# Editing a minibinder against an HTH tetR-type protein

The target is an HTH tetR-type domain-containing protein from Actinomycetes.

Target sequence: MTAPTRRRPRDPAGRRQTIIDAATRVIAEAGVAGLTHRRVAEIAGVPVGSTTYYFKDLDELREAALADAARGSIEGLDEWAEELRESADLPGTLARLTADYLTEHDRYRACNELYTAASHRPELRPHARLWLDGLIAILEPRTGHDAAQAAAIFIDGALLHALITGEPLGADVLTHALRRLLAG

Starting binder sequence: GRARERFRRMLALLMKILEHYARKAKSEGTSSEDVEEFQEIYEKLRRRLKRYEDDDDEDEDEDEAEEALRELVREMVRLMARLEERRRR

Modelled complex:
């Protein structure tokens, strides 16, 4: 065992990101309307003064949190694109990715909350559409536009179904549906 | 390395999404302001992606690349929001 880990110098960018991450969790749990400096500071484990130091008002904090969530959606889409690029069985791979996504509640909670909230919060629609349009863009070169759109909407429906019923569709059901939607 | 290739892929993905939105905007009517906004973001993406075409520049600061990616995502989302607002009118 080497000497105790050196403490990193204070990192203002890291503190700012911690506050952003906390704000995203507040939005996921309580919606945009539930966003307060106090709630964010509590979740982030920092004094309230830290949140007001980095973000002058709640609008700035909200914008930063939503942009960061959008960035996370791009990262998720990249991961899916990599899996699909190597796949000899596009519908099967897409179904497996969807099934895994539907069962990884904590990992994707913020994105899912923002996505479904867009149905009744128009200001969130740009962030939700980034995922949808990105998925279509990934699929379209291999399937054509209409099939890509149908598959992406079906996956959105599978997410909504899982959230409403608490019973996510299994990989077998997803595979059968996606195979028909993506048949060329 | 891996980080460099990941950033390149994510920028390329943003480019594809922008192109998708450009096609939608064209089919729904395109203002000169919309064209300018598409072109500004498109050029930023092109310039950033061009850095990854050169084999010699593999020592990109990961924090700097991450910040550039965040800024481009922010700009993309702002454009999408303006286009969505136009559709609602």
């Amino acid at each position: 065992m080497t000497a105790p880990t050196r403490r990193r110098p204070r990192d203002p960018a890291g503190r700012r990101q911690t506050i952003i991450d906390a704000a995203t969790r507040v939005i996921a749990e309580a919606g945009v309307a539930g966003l307060t400096h106090r709630r964010v500071a509590e979740i982030a484990g920092v004094p309230v003064g830290s949140t007001t130091y980095y973000f002058k008002d709640l609008d700035e904090l909200r914008e930063a949190a939503l942009a960061d969530a959008a960035r996370g959606s791009i990262e998720g889409l990249d991961e899916w694109a990599e899996e699909l690029r190597e796949s000899a069985d596009l519908p099967g791979t897409l179904a497996r990715l969807t099934a895994d996504y539907l069962t990884e509640h904590d990992r994707y909670r913020a994105c899912n909350e923002l996505y479904t909230a867009a149905s009744h919060r128009p200001e969130l629609r740009p962030h939700a559409r980034l995922w949808l349009d990105g998925l279509i863009a990934i699929l379209e070169p291999r399937t054509g536009h209409d099939a890509a759109q149908a598959a992406a909407i079906f996956i959105d429906g599978a997410l909504l179904h899982a959230l409403i019923t608490g019973e996510p569709l299994g990989a077998d059901v997803l595979t059968h549906a996606l195979r028909r939607l993506l048949a060329g | 390395g891996r980080a460099r290739e990941r950033f390149r892929r994510m920028l390329a993905l943003l480019m594809k999404i922008l192109e998708h939105y450009a096609r939608k905007a064209k089919s729904e009517g395109t203002s000169s302001e919309d064209v300018e906004e598409f072109q500004e973001i498109y050029e930023k993406l092109r310039r950033r992606l061009k850095r990854y075409e050169d084999d010699d520049d593999e020592d990109e600061d990961e924090d700097e690349a991450e910040e550039a990616l965040r800024e481009l995502v922010r700009e993309m989302v702002r454009l999408m929001a303006r286009l969505e607002e136009r559709r609602r009118r």

All structures and outcomes here are computed, not measured, and real binding may differ.

## The charged edges and helix 1

What is the predicted effect of the binder edits E66Y/E84I/R88D on complex formation?

It is predicted to be strongly disfavoured, so the starting design remains the parent, the best design so far on which each step builds. On binder helix 3, Y66 trades a salt bridge with target R71 for packing there and a hydrogen bond to target E75. I84 rests against target R125 and P126, and D88 turns repulsion from R125 into a salt bridge. These plausible contacts do not explain the drop, though binder R9 and M80 lose some packing.

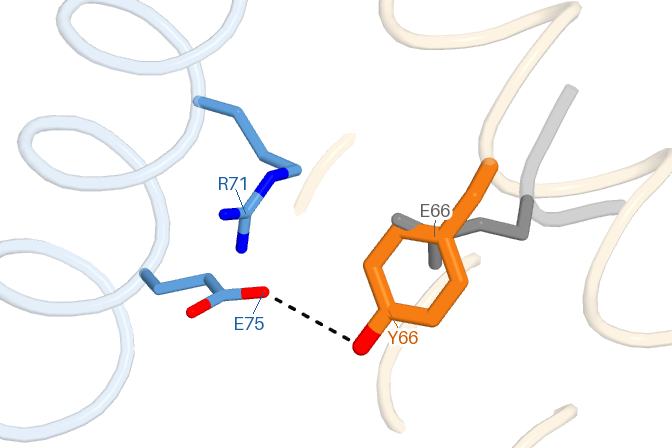
E66Y beside target R71 and E75, with the old side chain gray, the new one orange and target residues blue. These views use one predicted model apiece and draw its polar contacts as dashes; some don't hold up in repeat predictions, and the text doesn't count them.

Would the L13V/I17D variant be expected to lose its grip on the target?

Yes, its predicted grip loosens greatly, and the parent stays. In the parent's helix 1, L13 lies against target L77 and I138, and I17 against target L130 and G134. The variant cannot be placed reliably. Shortening one side chain and charging the other probably undermines this largely nonpolar patch.

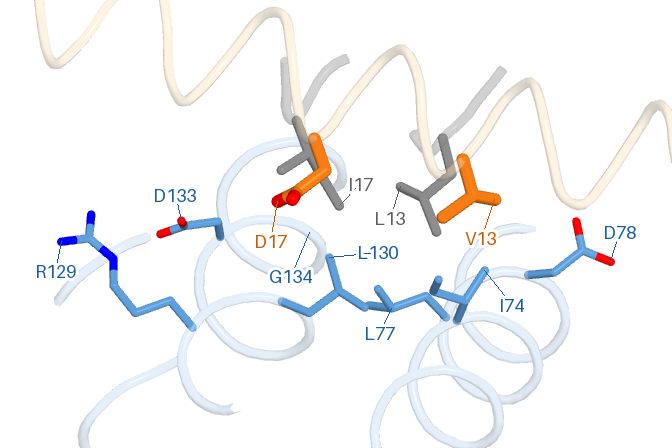
L13V/I17D with target I74, L77, L130 and G134.

Should I expect R9K/L13T/L14F to boost binding?

No, expect a steep decline; the parent is kept. Binder R9 originally forms salt bridges with target D78 and E82, while L13 and L14 cover target L77, I138 and I74. The variant has no dependable placement. Small, polar threonine may suit that surface poorly, but this step cannot separate the three edits.

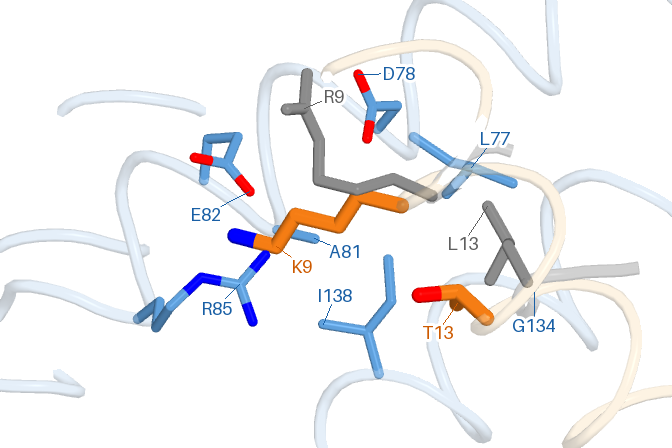
R9K/L13T laid onto the parent's pose, near target L77, D78, E82 and I138.

Do the predictions make H20Y/E66R worth pursuing for binding?

Yes, it is predicted to bind better and becomes the parent. Binder H20 hydrogen-bonds to and rests on target D133. The larger Y20 gives up that bond but spreads across target D133, I136, A137, E140 and H145. Binder R66 loses the salt bridge to target R71 and finds no stable partner. The ring's broader coverage is the likelier source of the gain, although neither edit is tested alone.

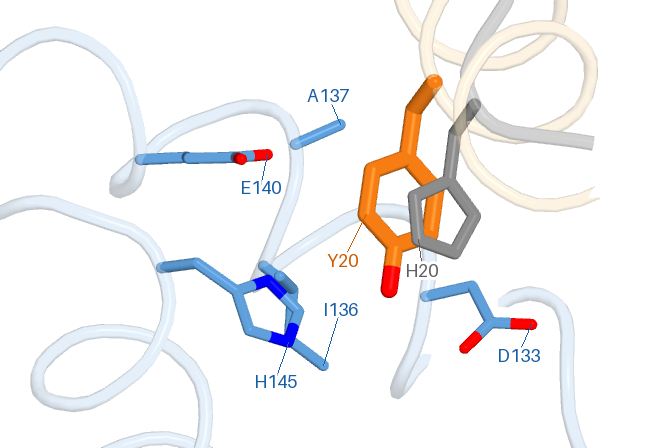
H20Y with target D133, I136, A137, E140 and H145.

Is R9K/Y21H predicted to be a better binder than its parent?

No, it is predicted to be far worse and is dropped. In the parent, R9 pairs with target D78 and E82, and Y21 hydrogen-bonds to target D133. The variant's position is uncertain. Lysine keeps the charge but may span two carboxylates less well than arginine's broad tip; Y21H could also contribute.

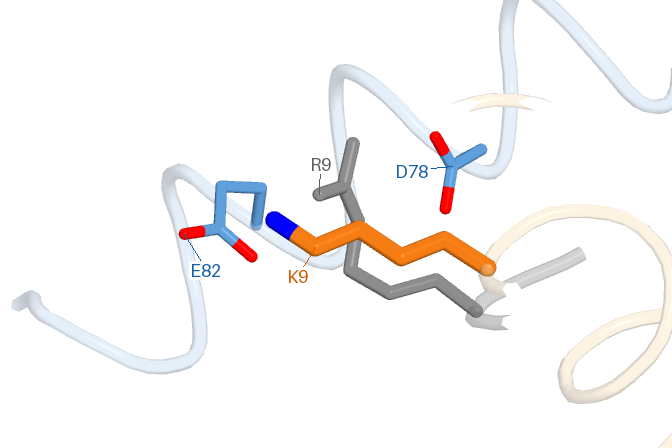
R9K beside target D78 and E82.

How is I17V/R23I/R87A predicted to affect complex formation?

The complex is predicted to be much less favoured, so the parent stands. Binder V17 still meets target L130 but no longer reaches G134, and I23 forfeits the salt bridge to target E140. On helix 3, A87 removes a positive charge near target R129. Binder Y20 also loses some packing, suggesting that losses along helix 1 outweigh any relief from repulsion.

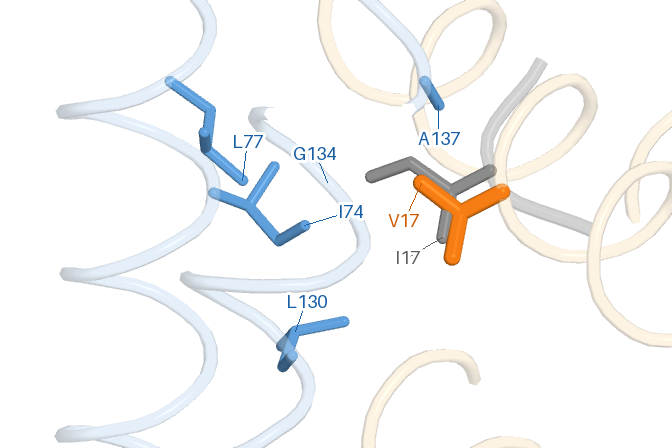
I17V among target I74, L77, L130, G134 and A137.

## The nonpolar centre and its borders

If M10Y/V73F were made, would its modelled grip on the target loosen?

Yes, it is predicted to loosen sharply, and neither edit is kept. Binder M10 lies along target I74, E75 and D78, while binder V73 meets target A70. No reliable arrangement emerges for the variant. One or both rigid aromatic rings may be too bulky for these spaces.

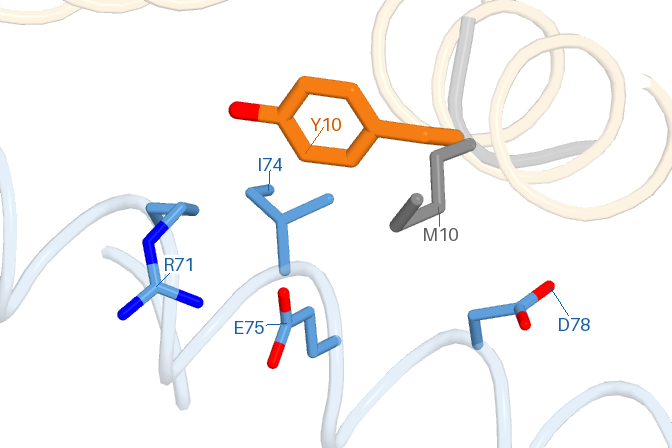
M10Y laid onto the parent's pose, near target R71, I74, E75 and D78.

Should I expect stronger binding from V73L/V77L?

Yes, a boost is predicted, and both helix 3 edits pass into the parent. Where binder V73 meets only target A70, L73 also reaches R71 and I74. Binder L77 keeps valine's contacts with target P126 and H127. Leucine's extra reach plausibly fills the interface better, even though binder L14 and Y20 give up some packing. Each edit's share is unknown.

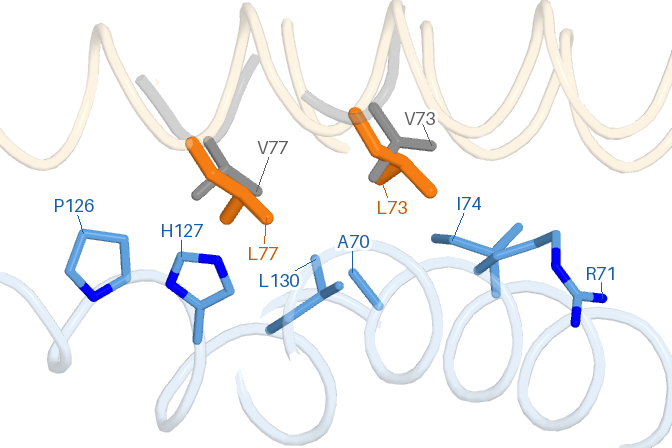
V73L/V77L with target A70, R71, I74, P126 and H127.

Is K16I/L73E worth pursuing for its predicted binding?

No, it is predicted to bind far worse, leaving the parent in place. Binder I16 touches target A137, as lysine does. E73 retains target I74 but loses A70 and R71, and binder R66 and L69 also lose contact with R71. The likely cost is putting a carboxylate, which prefers water, into a largely nonpolar site.

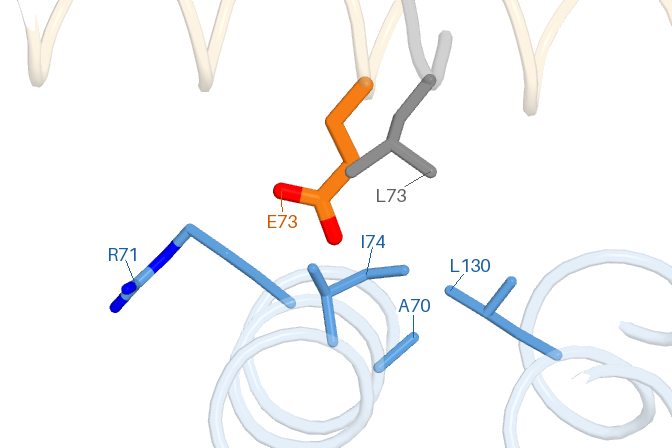
L73E among target A70, R71, I74 and L130.

Is the L73G/R78K variant predicted to be the better binder here?

No, it is predicted to be much worse and is set aside. Binder G73 only grazes target A70 and I74, and K78 loses arginine's salt bridge to target E63. Glycine probably leaves a gap and may destabilise the helix. Renewed packing by binder L14 and Y20 apparently cannot compensate.

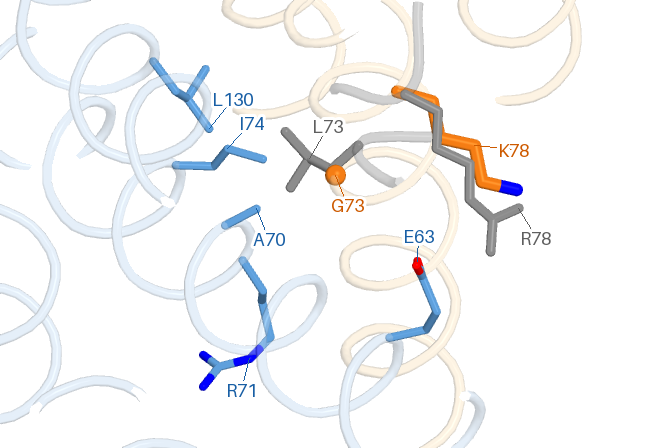
L73G/R78K with target E63, A70, R71 and I74.

What outcome would you predict for complex formation with M10Y/L13M?

It is predicted to be heavily disfavoured, and the parent is retained. The binder adopts a different pose: Y10 leaves target I74, E75 and D78 for L160, H161 and I164, while M13 leaves target L77, D78 and I138 for I153, D156 and L160. The move suggests a poorer fit at the original site, which the new contacts do not make up for.

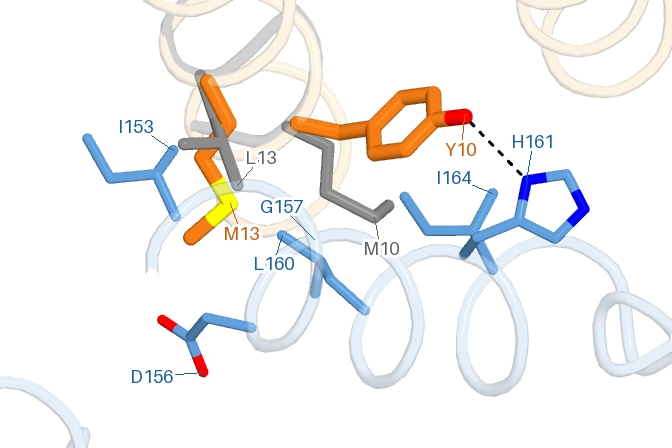
M10Y/L13M, with the parent laid onto the variant's pose, near target I153, D156, L160, H161 and I164.

Would L13Y/R70I be expected to weaken the binder's grip?

Yes, a much weaker grip is predicted, so both edits are discarded. Binder Y13 keeps target I138 but loses L77 and D78, suggesting that a flat ring fits less well than branched leucine. I70 escapes repulsion from target R16 but scarcely reaches target A67 and D68, which arginine lies against.

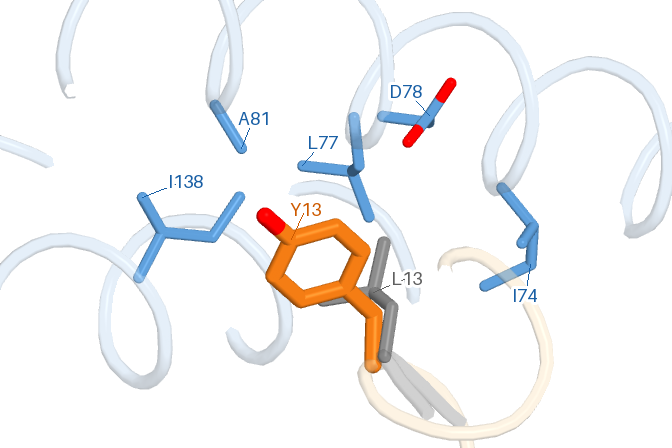
L13Y among target I74, L77, D78 and I138.

## Helix 3 and the interface rim

Should I expect a gain in binding from Y21M/R70D/R74L?

Yes, a gain is predicted, and this variant becomes the parent. Binder D70 removes the repulsion from target R16 and forms a salt bridge with target R71. L74 extends its position's packing from target E63 to A67. M21 loses the hydrogen bond to target D133, so that bond appears dispensable here. Better charge matching and added packing, including by binder L14 and M80, may explain the result, but no edit is isolated.

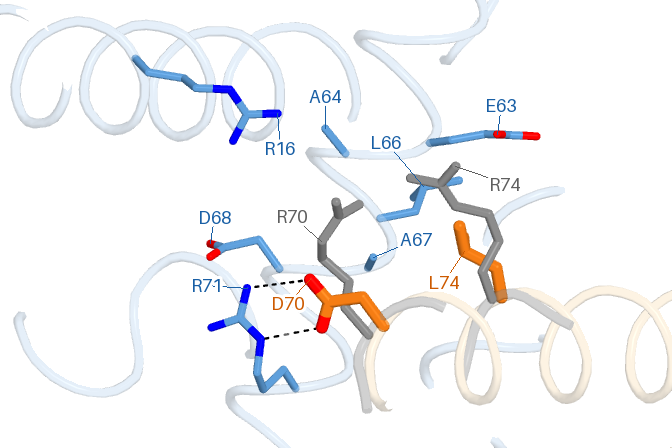
R70D/R74L with target R16, E63, A67 and R71.

On predicted binding, is K16L/A68Y/A81L worth pursuing?

Not for binding, which is predicted to stay about the same; the parent is kept. Binder L16 sits more fully on target A137 than lysine does, and L81 reaches target E123 and P126, whereas alanine only brushes P126. Binder position 68 has no lasting target contact either way. Extra packing at the rim seems to add little.

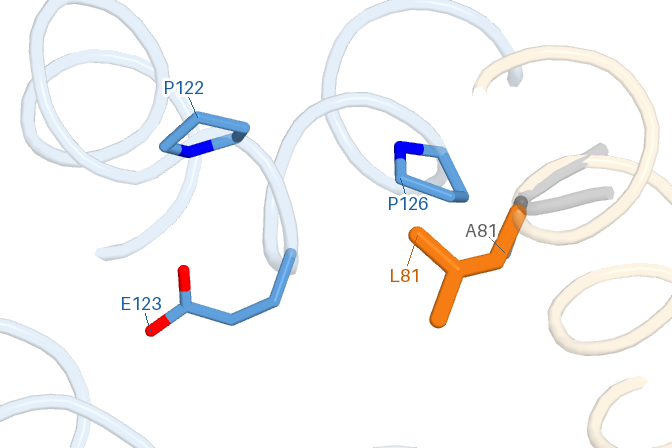
A81L beside target P122, E123 and P126.

Is E67D/A68Y/M80Q predicted to bind better than the parent?

No, it is predicted to be comparable and is not carried forward. Binder D67 gains a salt bridge with target R8, and Y68 again has no steady partner. Polar Q80 keeps methionine's contacts with target P126 and R129 but loses nonpolar L130. The gain and loss may cancel, or both may be minor.

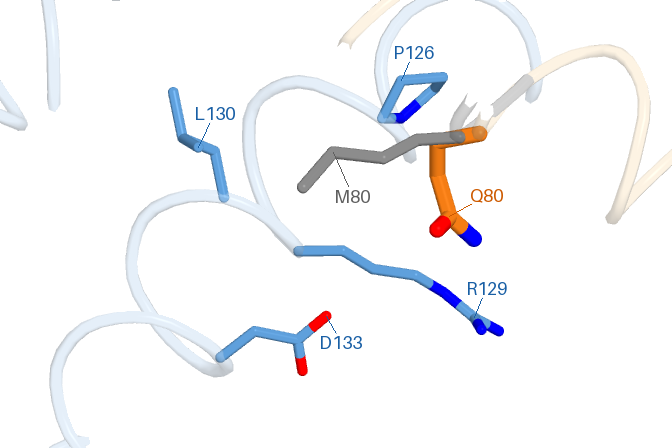
M80Q with target P126, R129, L130 and D133.

What is K16L/E84Q predicted to do to complex formation?

It is predicted to leave it essentially unaffected, so the parent stays. Binder L16 again settles against target A137. Q84 keeps glutamate's packing against target R125 and uses its amide to hydrogen-bond to the backbone of target P122. An exposed hydrogen bond may bring little because water offers a similar one.

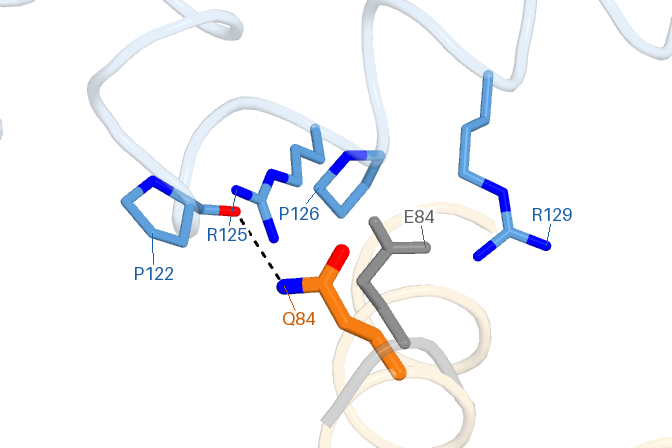
E84Q with target P122, R125, P126 and R129.

## The whole interface

The best design carries H20Y/Y21M/E66R/R70D/V73L/R74L/V77L and is predicted to bind far better than the starting design.

Final binder sequence: GRARERFRRMLALLMKILEYMARKAKSEGTSSEDVEEFQEIYEKLRRRLKRYEDDDDEDEDEDEAREALDELLLEMLRLMARLEERRRR

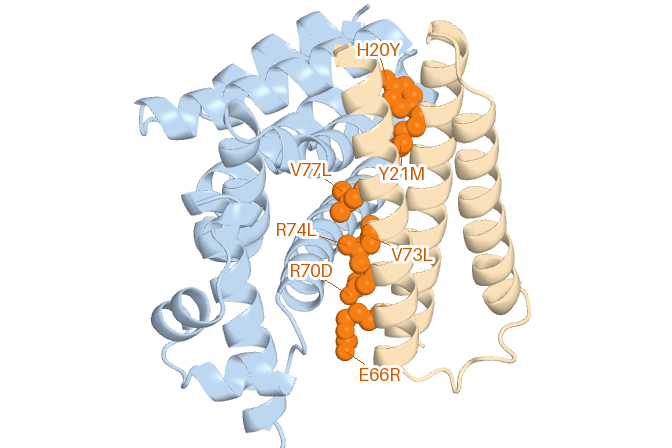
The final complex, with the target pale blue, the binder pale orange and side chains that differ from the start as orange spheres.

The predictions favour a closely fitted nonpolar centre bordered by matching charges. On binder helix 1, that means M10, L13, L14 and I17 over target I74, L77, L130 and I138, and a broad aromatic Y20 reaching from target D133 to H145. Binder R9 pairs with target D78 and E82, and binder R23 with target E140.

On helix 3, they favour leucine at 73 against target A70 and R71, at 74 against target E63 and A67, and at 77 against target P126. Acidic D70 faces target R71, and basic R78 faces target E63. Because every step combines edits, these preferences are inferences.

The predictions argue against acidic side chains at binder positions 17 and 73, glycine at 73, aromatic rings at 10, 13 and 73, shorter side chains at 13 and 17, and lysine in place of R9. Added rim contacts from binder positions 16, 67, 81 and 84 bring no predicted gain in the combinations tried, so preserving the fit of the centre comes first.